The target is thiamine biosynthesis protein ThiS from a Chloroflexota bacterium.

Target sequence: MLMKIKVNGKTQSFDQSVSISDLINHIKLSNTSIAIALNGKIIHQNEYHNTKLKNMDSVEIVRPVGGG

Starting antibody Fv, numbered sequentially along each chain: VH: EVQLQQFGAELVKPGASVKISCKASGYTFTDNLMDWVKQSHGKSLEWIGDISTDLGRAVYNQKFKGKATLTVDKSSSTAYMELRSLTSEDTAIYYCAREYDDALDHWGQGTSVTVSS VL: DIVMTQSPSSLSVSAGEKVTMSCKSSQSLLFEPYGEIDLAWYQQKPGQPPKLLISGASTRASGVPDRFTGSGSGTDFTLTISSVQAEDLAVYYCQNSLDLPLTFGAGTKLELK

Here is the predicted structure of the unmutated complex.
Amino acid sequence: MLMKIKVNGKTQSFDQSVSISDLINHIKLSNTSIAIALNGKIIHQNEYHNTKLKNMDSVEIVRPVGGG
Amino acid sequence: EVQLQQFGAELVKPGASVKISCKASGYTFTDNLMDWVKQSHGKSLEWIGDISTDLGRAVYNQKFKGKATLTVDKSSSTAYMELRSLTSEDTAIYYCAREYDDALDHWGQGTSVTVSS
Amino acid sequence: DIVMTQSPSSLSVSAGEKVTMSCKSSQSLLFEPYGEIDLAWYQQKPGQPPKLLISGASTRASGVPDRFTGSGSGTDFTLTISSVQAEDLAVYYCQNSLDLPLTFGAGTKLELK
């Protein structure tokens, strides 16, 4: 039930299973253009709600910059 | 310098509640989880839970669900723990500690809670 | 829950001696995404809160003297004090920082003869 993950190198604790969508809501980024990698793999926005996080997962969240 | 200020002692009656504080200074309060740890007289340390000081979201050791409630006041950089329905088994020293890089790198001086018989 | 087992429960040594104490976890403390070991050591002197000595199994916290060395991997960890000083009288705790709930060993009490 308890879960510890890293988000941008900082530890976050949860007492329930959370999806990437849930994480984004918990950290208040829901209406923000972002890119997410889970354990080094890009997760596309349409998979956020179906991607469940587990203990020891590492999540990187970045704002895309202009690629130009 | 990072400091976590706790006040030293609370004497309370069985069945009552107590709310203890942990005032942080010397760093950006919202950057780190705050953990709470129980130490019964001369015994090992027990993790009670942690709280996101940015979001106010707390996570508890199952053993302490229903016993402890963690909150924060960002405007005063203060974390709080309330213990309810106190019994003699709650008599202990309670520490707040800042979580940094997977360790508890700074600790308060502890608040000694004594539940009278 | 990860169980942390420390031995011995107490040590009595003379100043200047080398001290080694053991900490064993019931499962690996390797944080696989980063390849880091999530084990910490704390020193608690009488009447004081715990103080972080070692994080990551082997990394000394700021201000911790070089005589303190943490080592080990997997499930077996060691804290060594190369030349014990009078101010090292304390109880030493190891801690699982990998998995919740965070858990501590029962401590090793260091005394001087």

All structures and binding outcomes here are computed predictions, with no measured affinities behind them.

The first step is VH Asp50Gly, in CDR-H2, where the aspartate hydrogen-bonds to target Ser13. The variant is predicted to bind worse and cannot be placed on the target with confidence. Glycine removes the whole side chain and loosens the backbone, either of which might matter. The starting design remains the template.

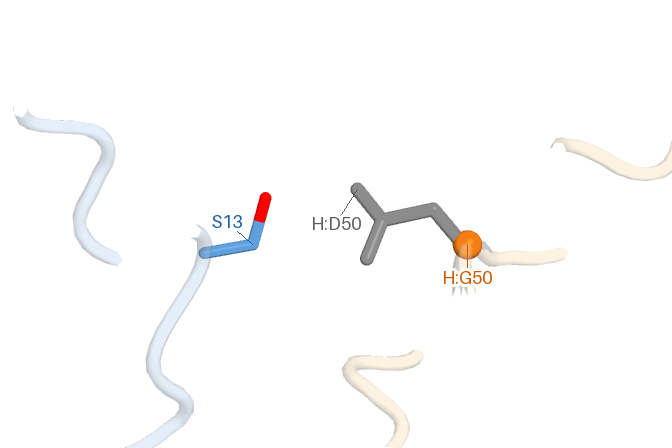
VH Asp50Gly, overlaid on the earlier pose near target Ser13, with the old side chain gray, the new residue orange and the target blue. Dashes in these pictures mark polar contacts in a single prediction; the text counts only contacts that most of the models share.

VH Val59Ile alters a CDR-H2 residue resting against target Ser13 and Phe14. The calculation disfavors it, again without settling on a reliable pose. The extra methylene may crowd a snug site, and valine stays.

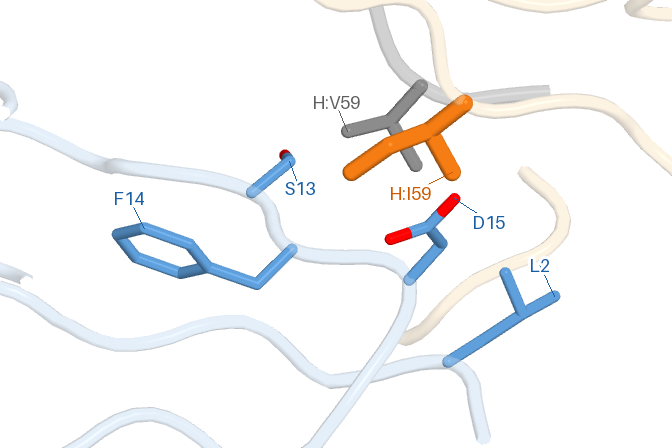
VH Val59Ile beside target Leu2, Ser13, Phe14 and Asp15.

In the same loop, VH Ser52Asn replaces a serine with no lasting target contact. This variant is expected to be a stronger binder and becomes the template. Asn52 hydrogen-bonds to target Gln12, suggesting that the longer side chain spans a gap serine cannot. Elsewhere, VL Asp99 settles against target Met56, while VH Leu55 leaves target Ile27.

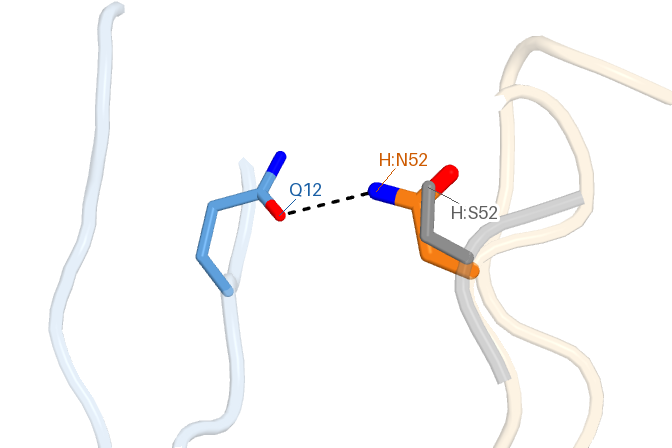
VH Ser52Asn with target Gln12.

The next step pairs VH Asn32Asp in CDR-H1 with VL Leu102Tyr in CDR-L3. The asparagine has no steady partner, and the leucine only grazes target Lys4. The modelled interaction gets stronger, and both mutations are kept.

VL Tyr102 lies against target Lys4 and hydrogen-bonds to it, while VH Asp32 merely brushes target Lys10. The VL Leu98 backbone also bonds to Lys4, and VH Arg57 to target His26, though VH Glu99 loses its salt bridge to Lys4. A tyrosine ring and hydroxyl suit lysine's long stem and charged tip, making this the likelier contributor, but neither mutation is tested alone.

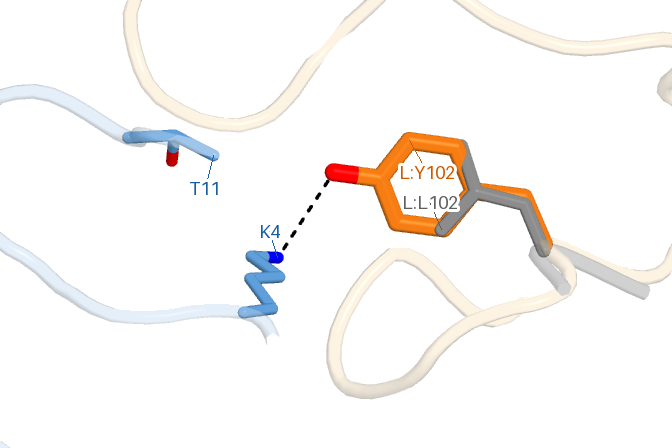
VL Leu102Tyr with target Lys4 and Thr11.

VL Glu32Pro changes a CDR-L1 residue that makes no consistent contact. Predicted binding is about the same, so the template stands. Proline finds no partner either, and a new salt bridge from VL Glu36 to target Lys6 may offset the loss of the bond from VH Arg57 to target His26.

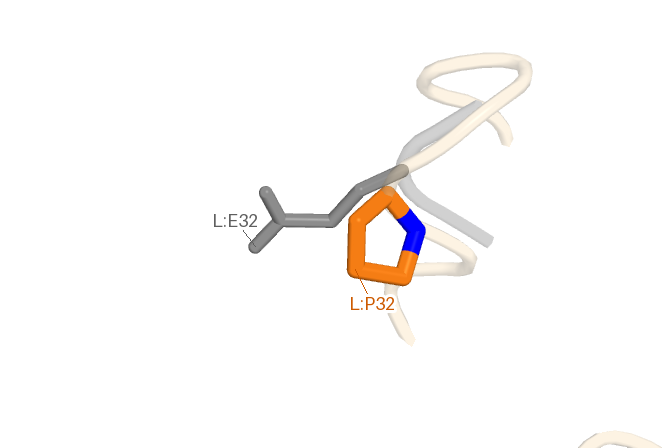
VL Glu32Pro, with no target residue close enough to draw.

VH Leu55Val, VH Glu99Asp and VL Asp99Gly come together. The leucine, in CDR-H2, leans on target His26, and the glutamate, in CDR-H3, skims target Thr11. The aspartate, in CDR-L3, hydrogen-bonds to target Asn55 and touches Met56. The combination is expected to be a weaker binder and is dropped. Both VH replacements lack steady contacts, and the glycine scarcely reaches Asn55. Shortening these side chains probably costs useful contact, although their separate shares are unknown.

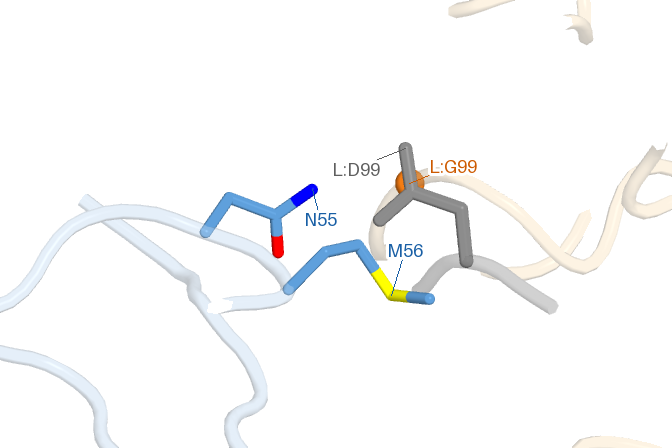
VL Asp99Gly with target Asn55 and Met56.

VL Leu100Phe exchanges the CDR-L3 leucine that sits against target Leu2 and Lys4. The variant is predicted to bind far worse, and leucine is retained. The ring actually touches more of the target, adding Met3 and Ser13, and new salt bridges appear elsewhere. These contacts do not explain the result, but a rigid ring may fit only by shifting the surrounding interface.

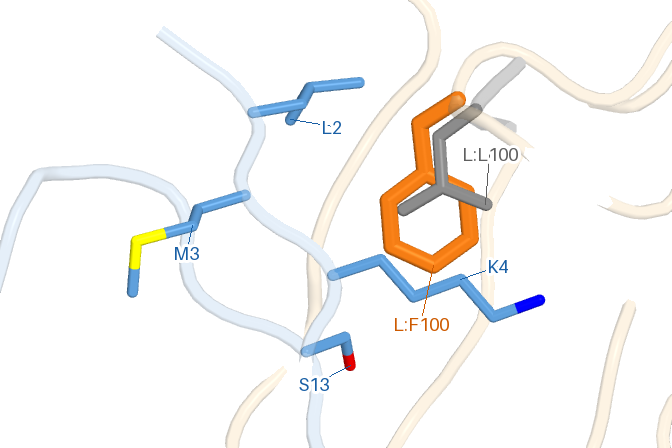
VL Leu100Phe among target Leu2, Met3, Lys4 and Ser13.

The following step combines VH Tyr100His in CDR-H3 with VL Phe31Trp and VL Glu32Pro in CDR-L1. Of the old residues, only the phenylalanine holds steady contacts, with target Lys6 and Met56. The calculation favors the combination, which becomes the template.

VL Trp31 spreads across target Lys4, Ile5, Lys6 and Met56 and hydrogen-bonds to Ser58. VL Pro32 now meets Met56 too, VH His100 stays clear of the target, and VL Tyr34 releases target Gly9. Since the proline alone made little difference, the broad indole with its NH donor is a plausible source of the gain, though it is not isolated.

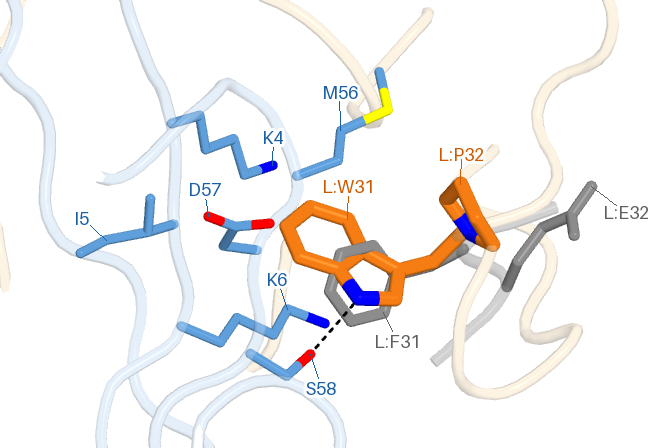
VL Phe31Trp and Glu32Pro with target Lys4, Ile5, Lys6, Met56, Asp57 and Ser58.

VL Pro33Asn is then tried with VL Leu100Phe. The CDR-L1 proline lightly touches target Asn39, Met56 and Ser58, and the leucine still rests on target Leu2 and Lys4. The modelled interaction gets much weaker, and neither is kept. VL Asn33 lies against Asn39, and the phenylalanine again extends to target Ser13. VH Asp50 loses its bond to that serine, VH Leu33 leaves target Thr11, and VL Trp31 loses its bond to Ser58. Given its earlier result alone, phenylalanine is the main suspect.

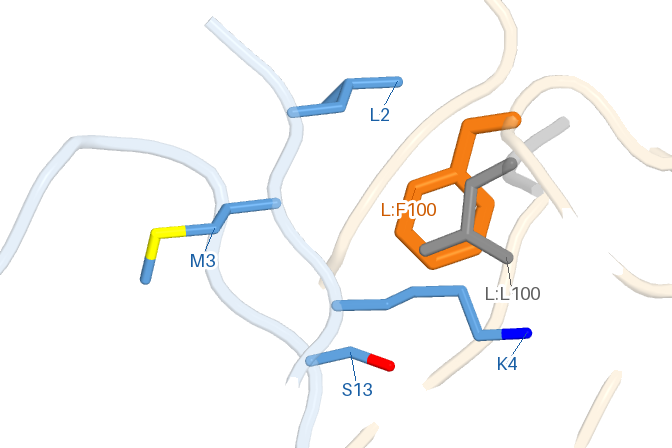
VL Leu100Phe with target Leu2, Met3, Lys4 and Ser13.

VH Asn52Ser and VL Asp99Gln change the residues that hydrogen-bond to target Gln12 and Asn55, respectively; the aspartate also contacts target Met56. This pair is predicted to bind worse and is set aside. Each replacement keeps only a faint touch on its former bonding partner, and VL Trp31 slips off target Lys4 and Ile5. Serine seems too short, as before, and glutamine may be too long to take aspartate's place.

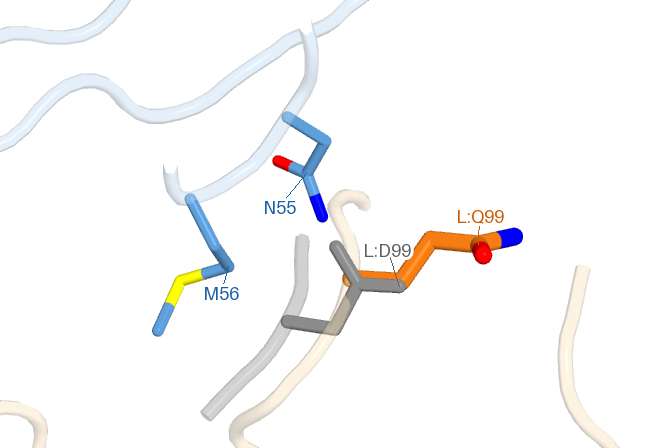
VL Asp99Gln with target Asn55 and Met56.

VH Asp54Leu swaps a CDR-H2 residue with no stable hold on the target. The calculation shows no clear preference, and the template is unchanged. Leucine makes no steady contact either, which probably explains why trading a charge for a hydrocarbon matters so little.

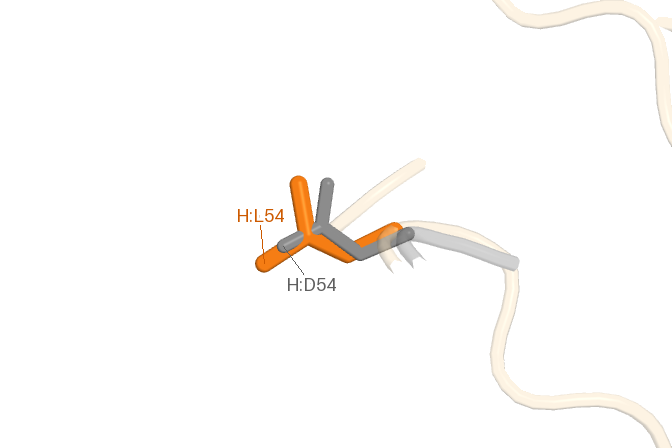
VH Asp54Leu, with no target residue near enough to show.

The next mutations are VH Asp102Gln and VL Leu98Asn. The CDR-H3 aspartate forms salt bridges with target Lys4 and Lys6 and a hydrogen bond with Thr11. The CDR-L3 leucine contacts target Met56 while its backbone bonds to Lys4. A much weaker binder is expected, and both are discarded. The glutamine retains only Lys6, through a hydrogen bond and packing, and the asparagine keeps the backbone bond but loses Met56. Removing the charge between the lysines and the nonpolar contact with methionine could each be costly.

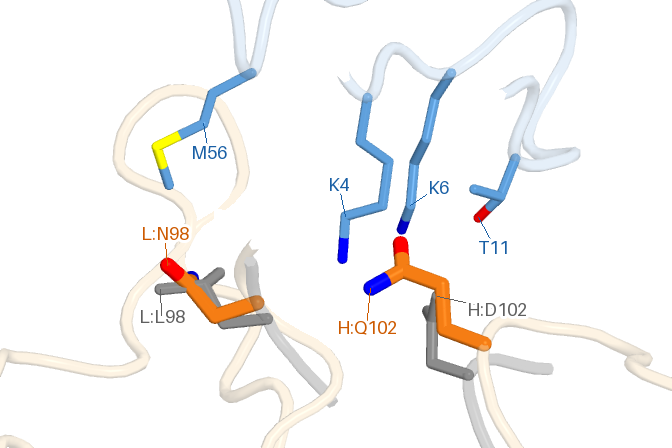
VH Asp102Gln and VL Leu98Asn with target Lys4, Lys6, Thr11 and Met56.

VL Trp31Phe, Tyr34Asp and Tyr102Leu form one step. Trp31 covers target Lys4 to Lys6 and Met56 and bonds to Ser58. Tyr34, also in CDR-L1, skims target Lys6, Ser58 and Glu60, while Tyr102 holds Lys4. The calculation strongly disfavors the set, so the template stays. VL Asp34 gains a salt bridge to Lys6, but Phe31 gives up Lys4, Ile5 and the Ser58 hydrogen bond, and Leu102 hardly reaches Lys4. The new charge pair apparently cannot replace what the larger aromatic residues provide.

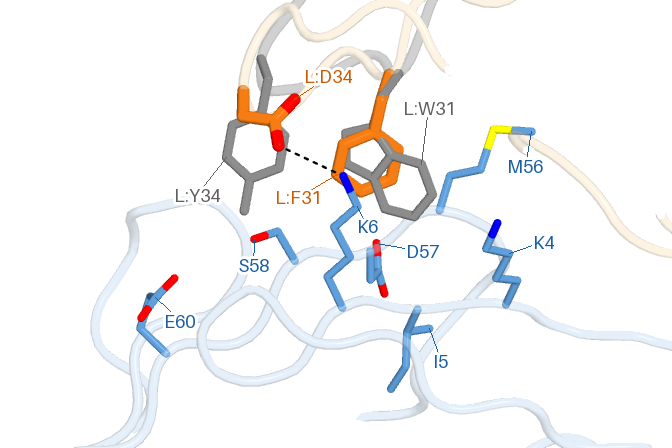
VL Trp31Phe and Tyr34Asp with target Lys4, Ile5, Lys6, Met56, Asp57, Ser58 and Glu60.

VL Trp31Ile and Pro32Met replace that same tryptophan and the adjacent proline, which rests on target Met56. Predicted binding is far worse, and the pair is dropped. Isoleucine touches only Met56, and the new methionine finds no steady partner. In CDR-L3, VL Leu98 and Asp99 also lose Met56, suggesting that the tryptophan and proline help seat the neighboring loop.

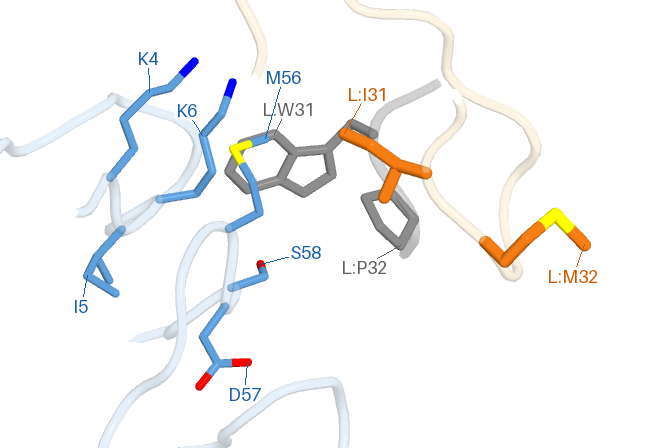
VL Trp31Ile and Pro32Met with target Lys4, Ile5, Lys6, Met56, Asp57 and Ser58.

VL Pro32Tyr changes only the proline against target Met56. The modelled interaction gets weaker, so proline remains. Tyrosine makes no lasting contact, and VL Trp31 leaves target Ile5 and trades its Ser58 hydrogen bond for one to the Met56 backbone. Proline, though neutral beside the original phenylalanine, may help position the tryptophan.

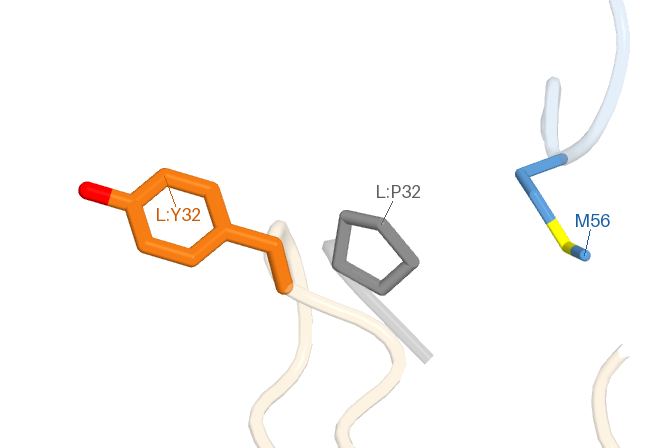
VL Pro32Tyr near target Met56.

VH Asp50Ser, Asn52Leu and Leu55Val alter the CDR-H2 residues that bond to target Ser13, bond to Gln12 and lean on His26, respectively. The variant is predicted to bind about as well as the template, which is retained. Both hydrogen bonds disappear, but Leu52 lies against Gln12, and Val55 brushes target His26 and Lys28. Packing may compensate for the lost bonds, and the earlier glycine result may reflect more than losing Ser13.

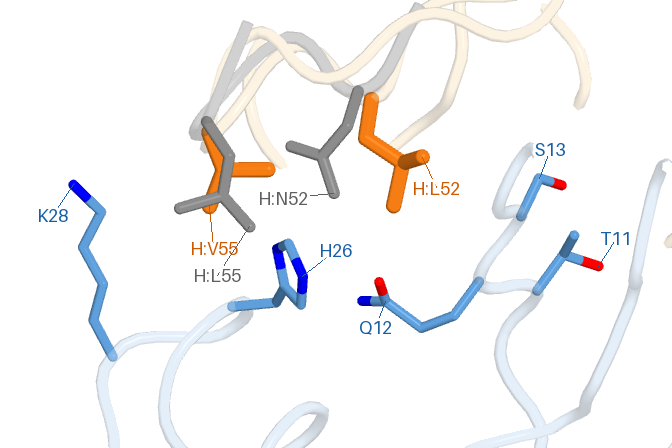
VH Asn52Leu and Leu55Val with target Thr11, Gln12, Ser13, His26 and Lys28.

The best design overall carries VH Asn32Asp, Ser52Asn and Tyr100His with VL Phe31Trp, Glu32Pro and Leu102Tyr. It is predicted to bind far better than the start, with moderate confidence in the modelled interface.

Its sequence: VH: EVQLQQFGAELVKPGASVKISCKASGYTFTDDLMDWVKQSHGKSLEWIGDINTDLGRAVYNQKFKGKATLTVDKSSSTAYMELRSLTSEDTAIYYCAREHDDALDHWGQGTSVTVSS VL: DIVMTQSPSSLSVSAGEKVTMSCKSSQSLLWPPYGEIDLAWYQQKPGQPPKLLISGASTRASGVPDRFTGSGSGTDFTLTISSVQAEDLAVYYCQNSLDLPYTFGAGTKLELK

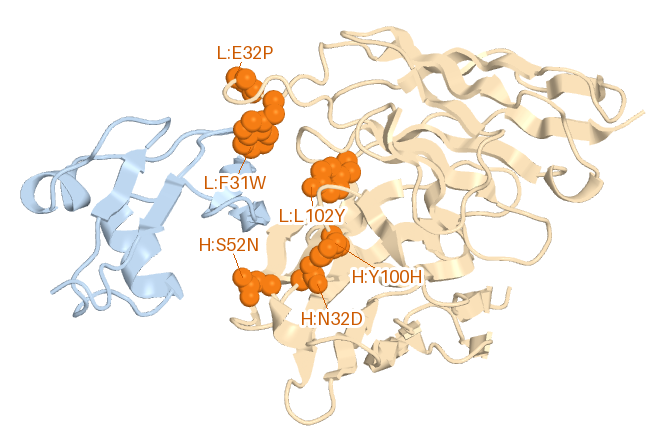
The final complex, with the target pale blue, the binder pale orange and side chains that differ from the start as orange spheres.

The predictions favor a binder organized around target Lys4, Lys6 and Met56. The lysines suit an acid at VH 102, supported by VL Glu36, and aromatic residues that combine packing with hydrogen bonding: tryptophan at VL 31 and tyrosine at VL 102. Around target Met56, the preferred designs have proline at VL 32, leucine at VL 98 and an aspartate at VL 99 that also bonds to target Asn55. Much of this evidence comes from combined mutations.

Toward target Gln12, the calculations favor enough reach at VH 52: asparagine improves on serine, and leucine is tolerated alongside other changes. They prefer valine at VH 59, against target Ser13 and Phe14, and leucine at VL 100, against target Leu2 and Lys4. The changes they argue against are enlarging those two residues, placing glycine at VH 50 or tyrosine at VL 32, and combinations that shrink VL Trp31, replace VL Asp99 or remove the charge at VH 102.